Researcher: The site on this VapC45 PIN-like domain protein from Actinomycetes combines an acidic helix with a strand offering backbone hydrogen bonds and nonpolar surface. How can a nanobody satisfy both?

The target is: MSTPRFDTSTTASPDHVPAAPQSSRWFVDENSLGVAKALAYVRGDITWPGAPDGPVPAGAADTAWLPIVGRAGLVVLTRDKRIRSRPLERQTLLDHGVRACFLTSGGSLDLFSQLRLWLRYWDDIESLVIEQPAPWLASVTRTGVRVFDTCGTDRQPS

The starting nanobody, numbered sequentially rather than by an antibody scheme, is: QVQLVESGGGLVQAGGSLRLSCAASGFTFSEANMHWYRQAPGKEREWVAAIARIGGSTHYADSVKGRFTISRDNAKNTVYLQMNSLKPEDTAVYYCNVRFLDRGGWLQSYWGQGTQVTVSS

The two are predicted to dock like this:
């Protein structure tokens, strides 16, 4: 299966930081390692805490990996509802220029169901990565993808 | 009512060219990102190309880079796919797709009915 490559995310910055030898695009956080490993079996652009040659060590706290992920331009895939629901954690994500997708469930999902939802909306998520400027936060739900927070002077709690 | 109508498909010899069109209505075309996808018999639908709103940046799958060109005409509400140096592997139904965020922040996605492209060797 061919994986689309989008050149706009890796080559445009005048403040160049040397990239790692393998360019990842997606960061799966530690509470979803099964998803990370399953995707990495068939894709070359997945990283996670403790991944070989990855920029984030295993066990890294959110405060440690968010700056790394933001500087590397990685898009976050997570199930951690607290980042979505807690204003301080949310603002920290936005402050680091992060793009993040939260897999919303009505309850616990097994690994297969989590993968099914990520893959069902994968093209939609890729389109957001291309077209929606960072930072942003989006929910991936059983019924669709919703962007619920973005950066800038227009960001207000309603 | 969002509508996308593809045209321009047909039978062509390998090495030949075709230009696909997608006429759009029911949304603010100039504010939408437009995509082409294709689906060959027995295969999953795959992304081919995208063009950002306002005639902006273009993006292509590796399998078509250098051969296909996506463009748009906002005055005619139409997106195009110029396909050159066609190969039998390009045989597929080609679909136009639009995505945009609604006022609630929900990502909306709409598809045309598709147009058949057949490349004979």
């Amino acid at each position: 299966m061919s994986t689309p490559r989008f050149d706009t995310s890796t080559t445009a910055s005048p403040d160049h930081v040397p990239a790692a030898p393998q360019s990842s695009r997606w960061f799966v956080d530690e509470n979803s390692l099964g998803v990370a490993k399953a995707l990495a079996y068939v894709r070359g652009d997945i990283t996670w805490p403790g991944a070989p040659d990855g920029p984030v060590p295993a066990g890294a706290a959110d405060t440690a990996w968010l700056p790394i992920v933001g500087r590397a331009g990685l898009v976050v895939l997570t199930r951690d509802k607290r980042i979505r629901s807690r204003p301080l954690e949310r603002q920290t994500l936005l402050d680091h220029g992060v793009r993040a997708c939260f897999l919303t469930s009505g309850g616990s999902l097994d690994l297969f169901s989590q993968l099914r939802l990520w893959l069902r909306y994968w093209d939609d998520i890729e389109s957001l990565v291309i077209e929606q400027p960072a930072p942003w936060l989006a929910s991936v739900t059983r019924t669709g993808v919703r962007v619920f927070d973005t950066c800038g002077t227009d960001r207000q709690p309603s | 009512q969002v509508q996308l109508v593809e045209s321009g498909g047909g039978l062509v010899q390998a090495g030949g060219s075709l230009r696909l069109s997608c006429a759009a209505s029911g949304f603010t075309f100039s504010e939408a990102n437009m995509h082409w996808y294709r689906q060959a018999p027995g295969k999953e639908r795959e992304w081919v190309a995208a063009i950002a709103r306002i005639g902006g940046s273009t993006h292509y799958a590796d399998s078509v880079k250098g051969r296909f060109t996506i463009s748009r005409d906002n005055a005619k509400n139409t997106v195009y796919l110029q396909m050159n140096s066609l190969k039998p592997e390009d045989t597929a139904v080609y679909y136009c797709n639009v995505r945009f965020l609604d006022r609630g922040g929900w990502l909306q996605s709409y598809w045309g009915q598709g147009t058949q492209v057949t490349v004979s060797s």

Modeller: All structures and outcomes here are computed, with nothing measured. Initially, the binder's CDR3 loop pairs with the target's strand, while its R99 forms a salt bridge to the helix's D124.

Researcher: What does N33G + G105P do in the opening round?

Modeller: It is predicted to be deleterious. In CDR1, glycine nearly loses the contact N33 makes with target E131. In CDR3, proline keeps the backbone bond to target V147 and adds packing against R146, but the pose shifts and binder G104 loses its hydrogen bond to R146. Either mutation could be responsible.

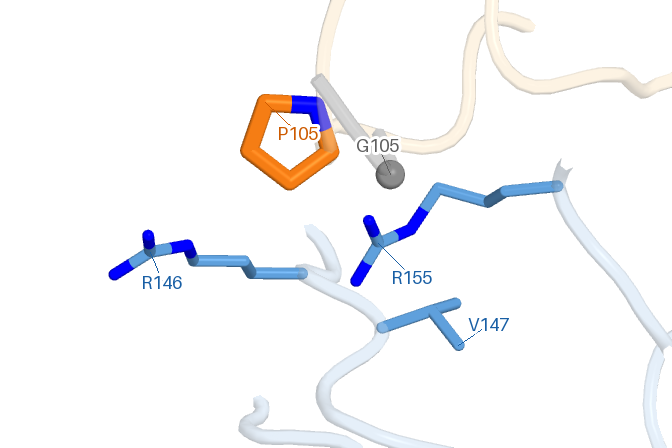
G105P near target R146 and V147, with old side chains gray, new ones orange and target residues blue. These views use one predicted model apiece and draw its polar contacts as dashes; only those that persist from model to model count as bonds in the text.

Researcher: What about W106Y, in CDR3?

Modeller: This is predicted to be severely damaging. Tryptophan lies against target G144, V145 and R146, whereas tyrosine yields no reliable complex. Glycine leaves the strand's backbone exposed, and a broad double ring probably covers it better.

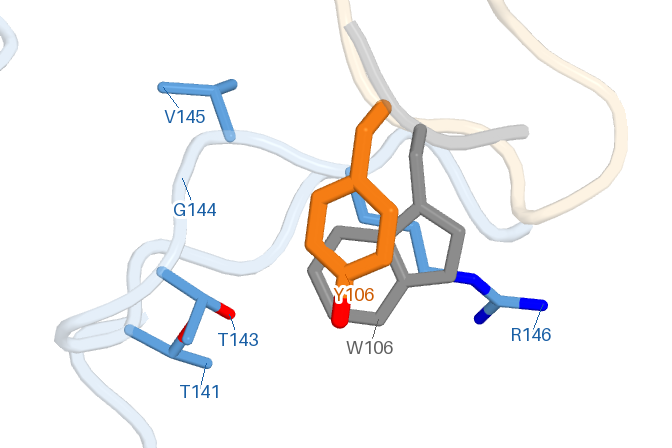
W106Y beside target G144, V145 and R146.

Researcher: And N33R + R99Y?

Modeller: The pair is predicted to be highly deleterious, leaving the binding mode uncertain. Arginine might seem suited to target E131, but tyrosine removes the charge that pairs with D124. Their effects cannot be separated.

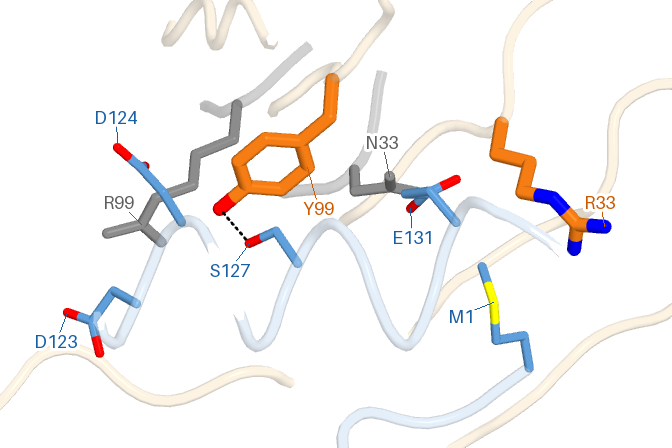
N33R + R99Y near target D124, S127 and E131.

Researcher: How does L101P + G105M fare?

Modeller: It is predicted to be very damaging. Both original CDR3 residues meet target V147, leucine through packing and glycine through its backbone. No dependable placement emerges, perhaps because the mutations reshape the loop.

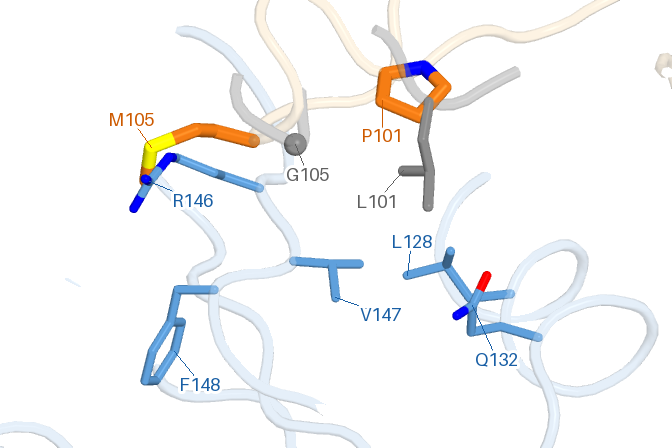
L101P + G105M overlaid on the earlier pose, near target R146 and V147.

Researcher: What happens with G105F + W106V?

Modeller: A strongly deleterious effect is predicted, without a credible docked structure. Bulk replaces the glycine bonded to target V147, while valine offers much less surface than tryptophan. Either could upset strand pairing.

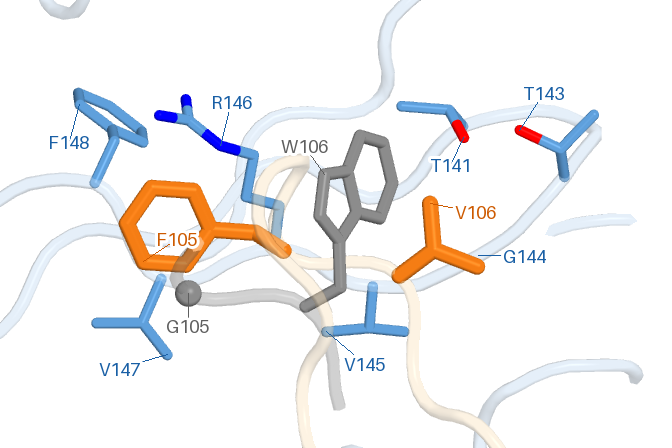
G105F + W106V overlaid on the earlier pose, along target G144 to V147.

Researcher: And L107F + S109Q, further along CDR3?

Modeller: These are predicted to be tolerated, without gain, so the start remains the best design so far. Phenylalanine keeps leucine's packing against target D124, L128 and V145 and its backbone bond to V145, and adds S127. Glutamine, like serine, only grazes the helix. The pose shifts, and new contacts elsewhere may offset the loss of R99's salt bridge.

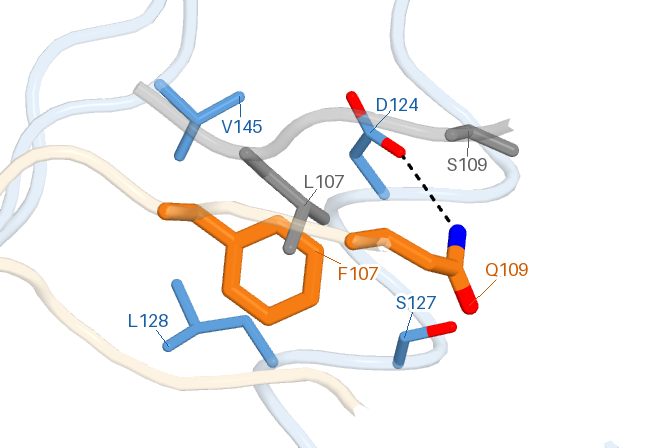
L107F + S109Q near target D124, S127, L128 and V145.

Researcher: What about N33H + W106F?

Modeller: That is predicted to be severely damaging, with no trustworthy pose. Phenylalanine, like tyrosine, may cover too little of the strand, although histidine beside target E131 could also contribute.

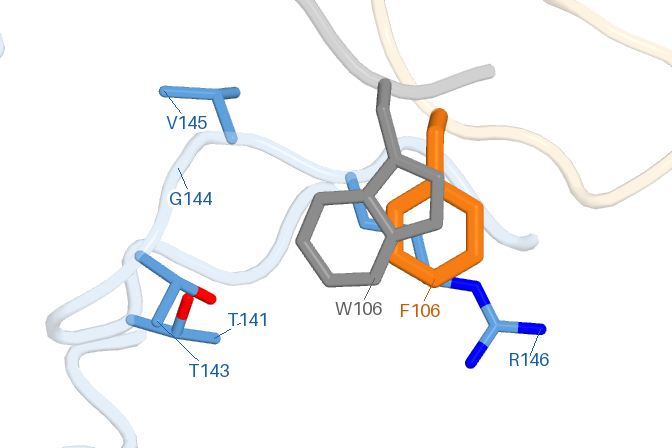
W106F beside target G144, V145 and R146.

Researcher: And N33H + W106E?

Modeller: This combination is predicted to be highly deleterious. Glutamate could in principle pair with target R146, but it sacrifices the ring's packing, and no convincing complex forms. Histidine's share remains unknown.

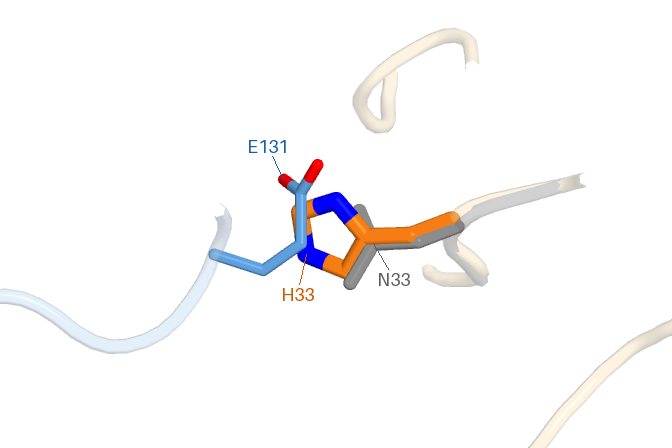
N33H overlaid on the earlier pose, near target E131.

Researcher: How about N33E + L107Y?

Modeller: The prediction is strongly damaging, and the placement is unresolved. Glutamate may repel target E131, while tyrosine brings a hydroxyl to leucine's partly nonpolar seat between helix and strand. Since phenylalanine fits there, the ring alone seems an unlikely cause.

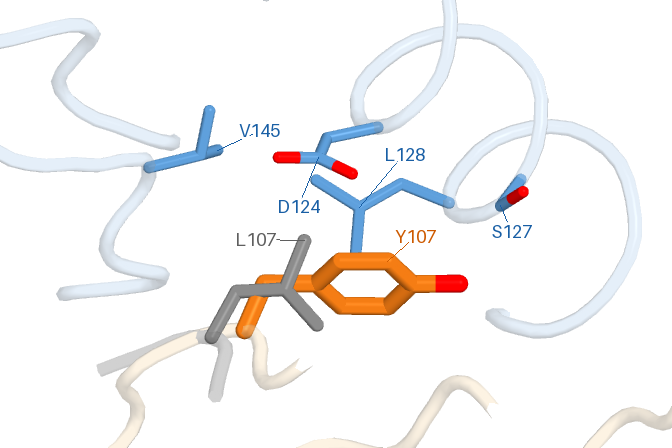
L107Y near target D124, L128 and V145.

Researcher: What does A52V do in CDR2?

Modeller: It is predicted to be beneficial and is carried forward. Alanine makes no consistent contact, whereas valine packs against target E131, plausibly because its extra methyl groups reach the helix. Binder R45 also gains a salt bridge to target D123, and binder W47 meets target I130.

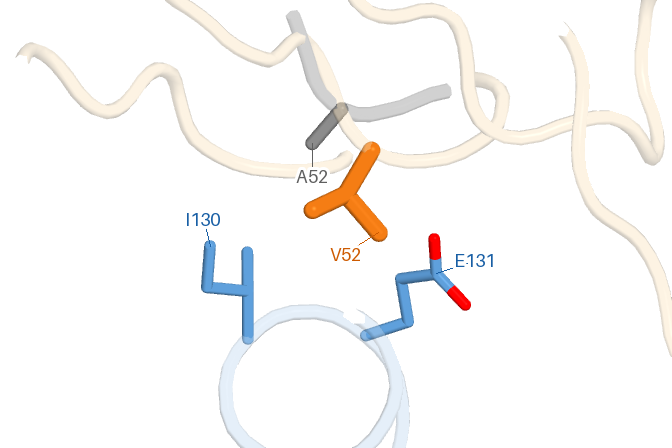
A52V near target I130 and E131.

Researcher: From there, V52S + W106G?

Modeller: Together they are predicted to be very damaging. Serine gives up valine's nonpolar bulk at target E131, and glycine removes the entire ring from the strand. The model cannot place this binder reliably.

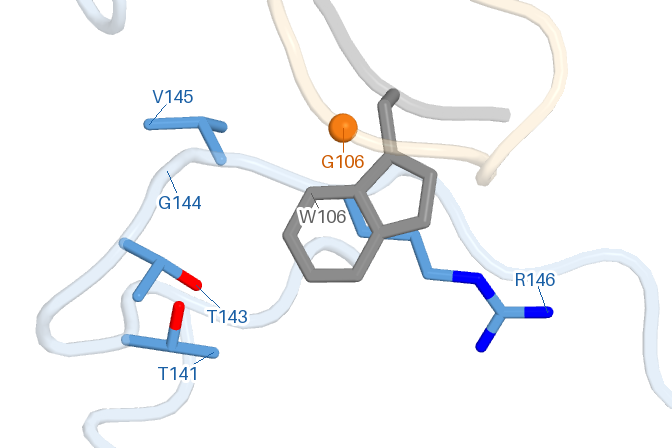
W106G overlaid on the earlier pose, near target G144, V145 and R146.

Researcher: And G55R, in CDR2?

Modeller: That mutation is predicted to be neutral and is not kept. Neither residue consistently touches the target, so the added charge apparently finds no partner. Binder R45's salt bridge disappears without evident cost.

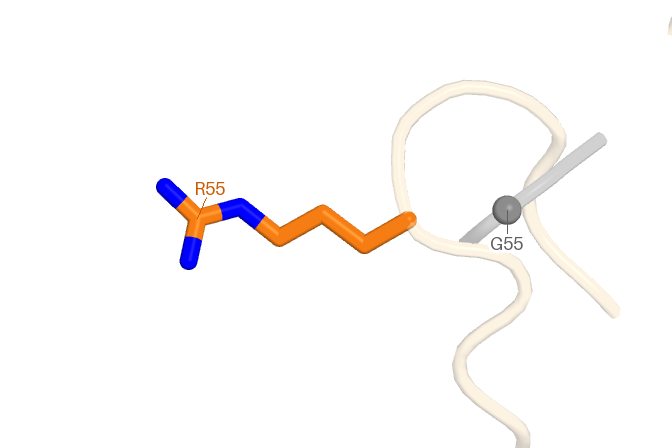
G55R with the old binder overlaid on the new pose, and no target residue close enough to draw.

Researcher: What about V52A + R99Q?

Modeller: It is predicted to be highly deleterious, with no dependable complex. V52A merely restores the starting residue, which does support a pose, so R99Q is implicated. Uncharged glutamine cannot reproduce the salt bridge to target D124, and may also lose arginine's packing against S127.

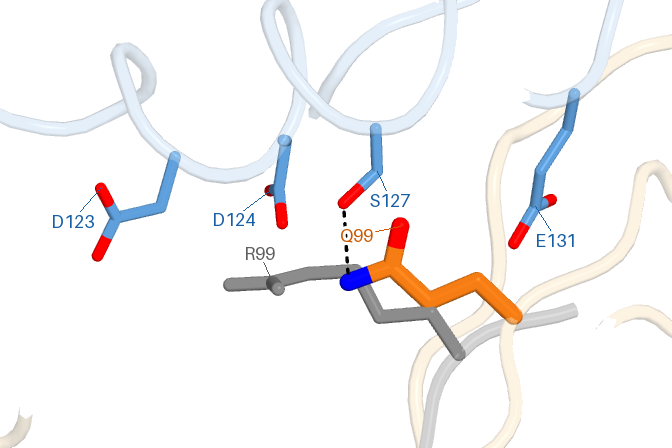
R99Q near target D123, D124 and S127.

Researcher: And N33V + L107P?

Modeller: A severely damaging result is predicted, leaving the pose in doubt. Valine cannot make the hydrogen bond N33 now has with target E131. Proline lacks a backbone NH and could disrupt pairing with target V145. Both may matter.

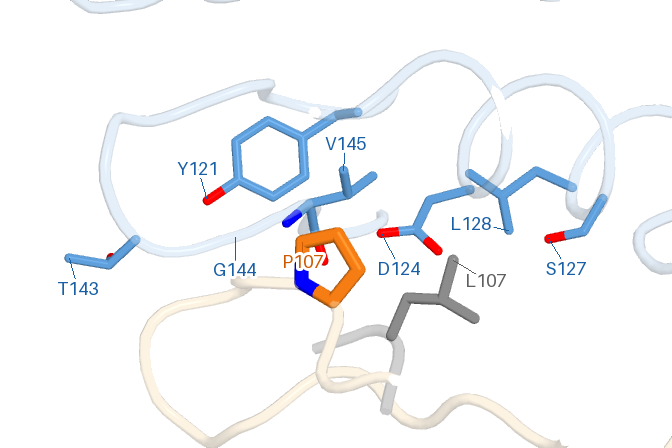
L107P overlaid on the earlier pose, near target D124, L128 and V145.

Researcher: How does S109N fare?

Modeller: It is predicted to be deleterious. Asparagine gains a hydrogen bond to target D124, which serine only brushes, while binder R45 loses its salt bridge. G55R loses that bridge harmlessly, so the contacts do not explain this decline.

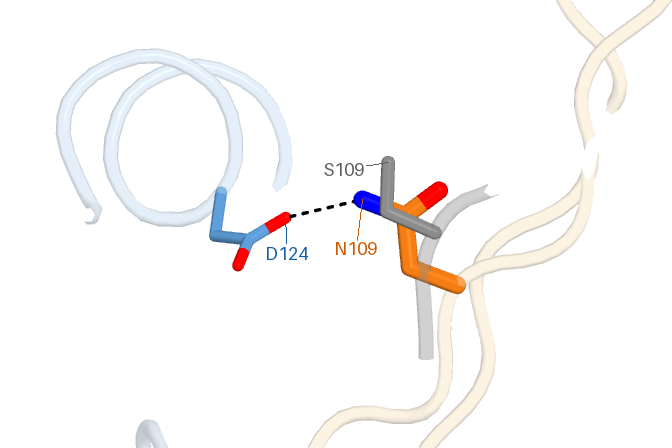
S109N beside target D124.

Researcher: And A50G + W106K?

Modeller: These are predicted to be strongly damaging, with no credible binding mode. A50, in CDR2, has only marginal contact with target I130. Lysine replaces the flat ring with a flexible positive chain near target R146, making it the likelier, though unproven, cause.

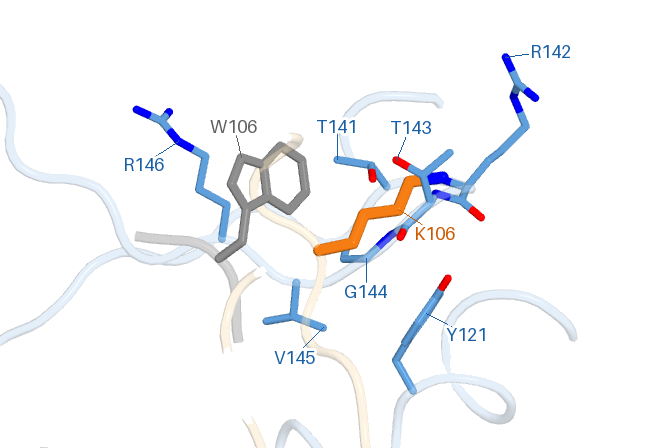
W106K overlaid on the earlier pose, near target G144, V145 and R146.

Researcher: What about N33S + G104A?

Modeller: The pair is predicted to be advantageous and is kept. Serine gives up N33's hydrogen bond to target E131, touching the helix only lightly, while alanine preserves glycine's backbone bond to target R146. The pose shifts: binder Y37 gains a hydrogen bond to target D123, while H35 loses its bond to E131, R45 its salt bridge and W47 its I130 contact. The contacts do not clearly explain the gain, and neither mutation can be credited alone.

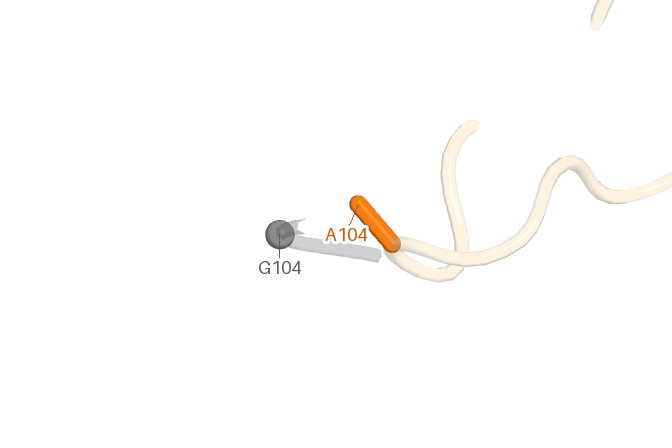
G104A, with no target residue close enough to draw.

Researcher: Which design is best overall?

Modeller: N33S + A52V + G104A, with a confidently modelled interface and a large predicted improvement over the start.

Its sequence is: QVQLVESGGGLVQAGGSLRLSCAASGFTFSEASMHWYRQAPGKEREWVAAIVRIGGSTHYADSVKGRFTISRDNAKNTVYLQMNSLKPEDTAVYYCNVRFLDRAGWLQSYWGQGTQVTVSS

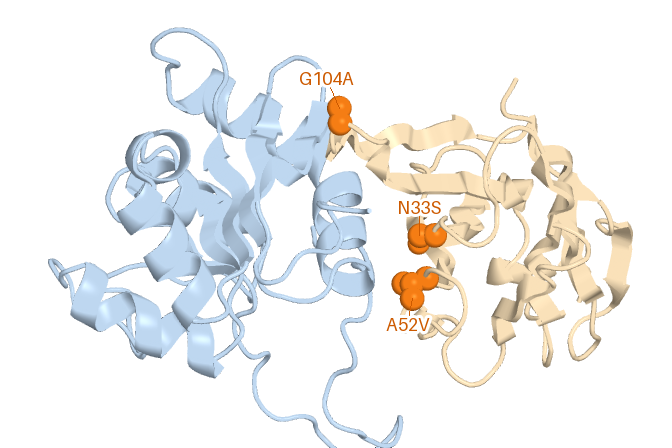
The final complex, with the target pale blue, the binder pale orange and side chains differing from the start as orange spheres.

Researcher: So what does this target want from a binder?

Modeller: The predictions favor a CDR3 whose backbone, at 104, 105 and 107, hydrogen-bonds to target R146, V147 and V145. Around that, they favor tryptophan at 106 across the strand, leucine at 101 against V147, and a hydrophobic residue at 107, either leucine or phenylalanine.

On the helix, they favor arginine at 99 facing target D124 and valine at 52 against I130 and E131, with serine at 33 and alanine at 104 supported only as a pair. Binder Y37, W47, H59 and K65 extend the modelled interface to target D123 and the loop from R5 to D7.

They argue against replacing W106 or R99 and, less certainly, against proline or added bulk at 105, proline at 101 or 107, and charge at 33. An extra hydrogen bond, as with asparagine at 109, does not guarantee better predicted binding.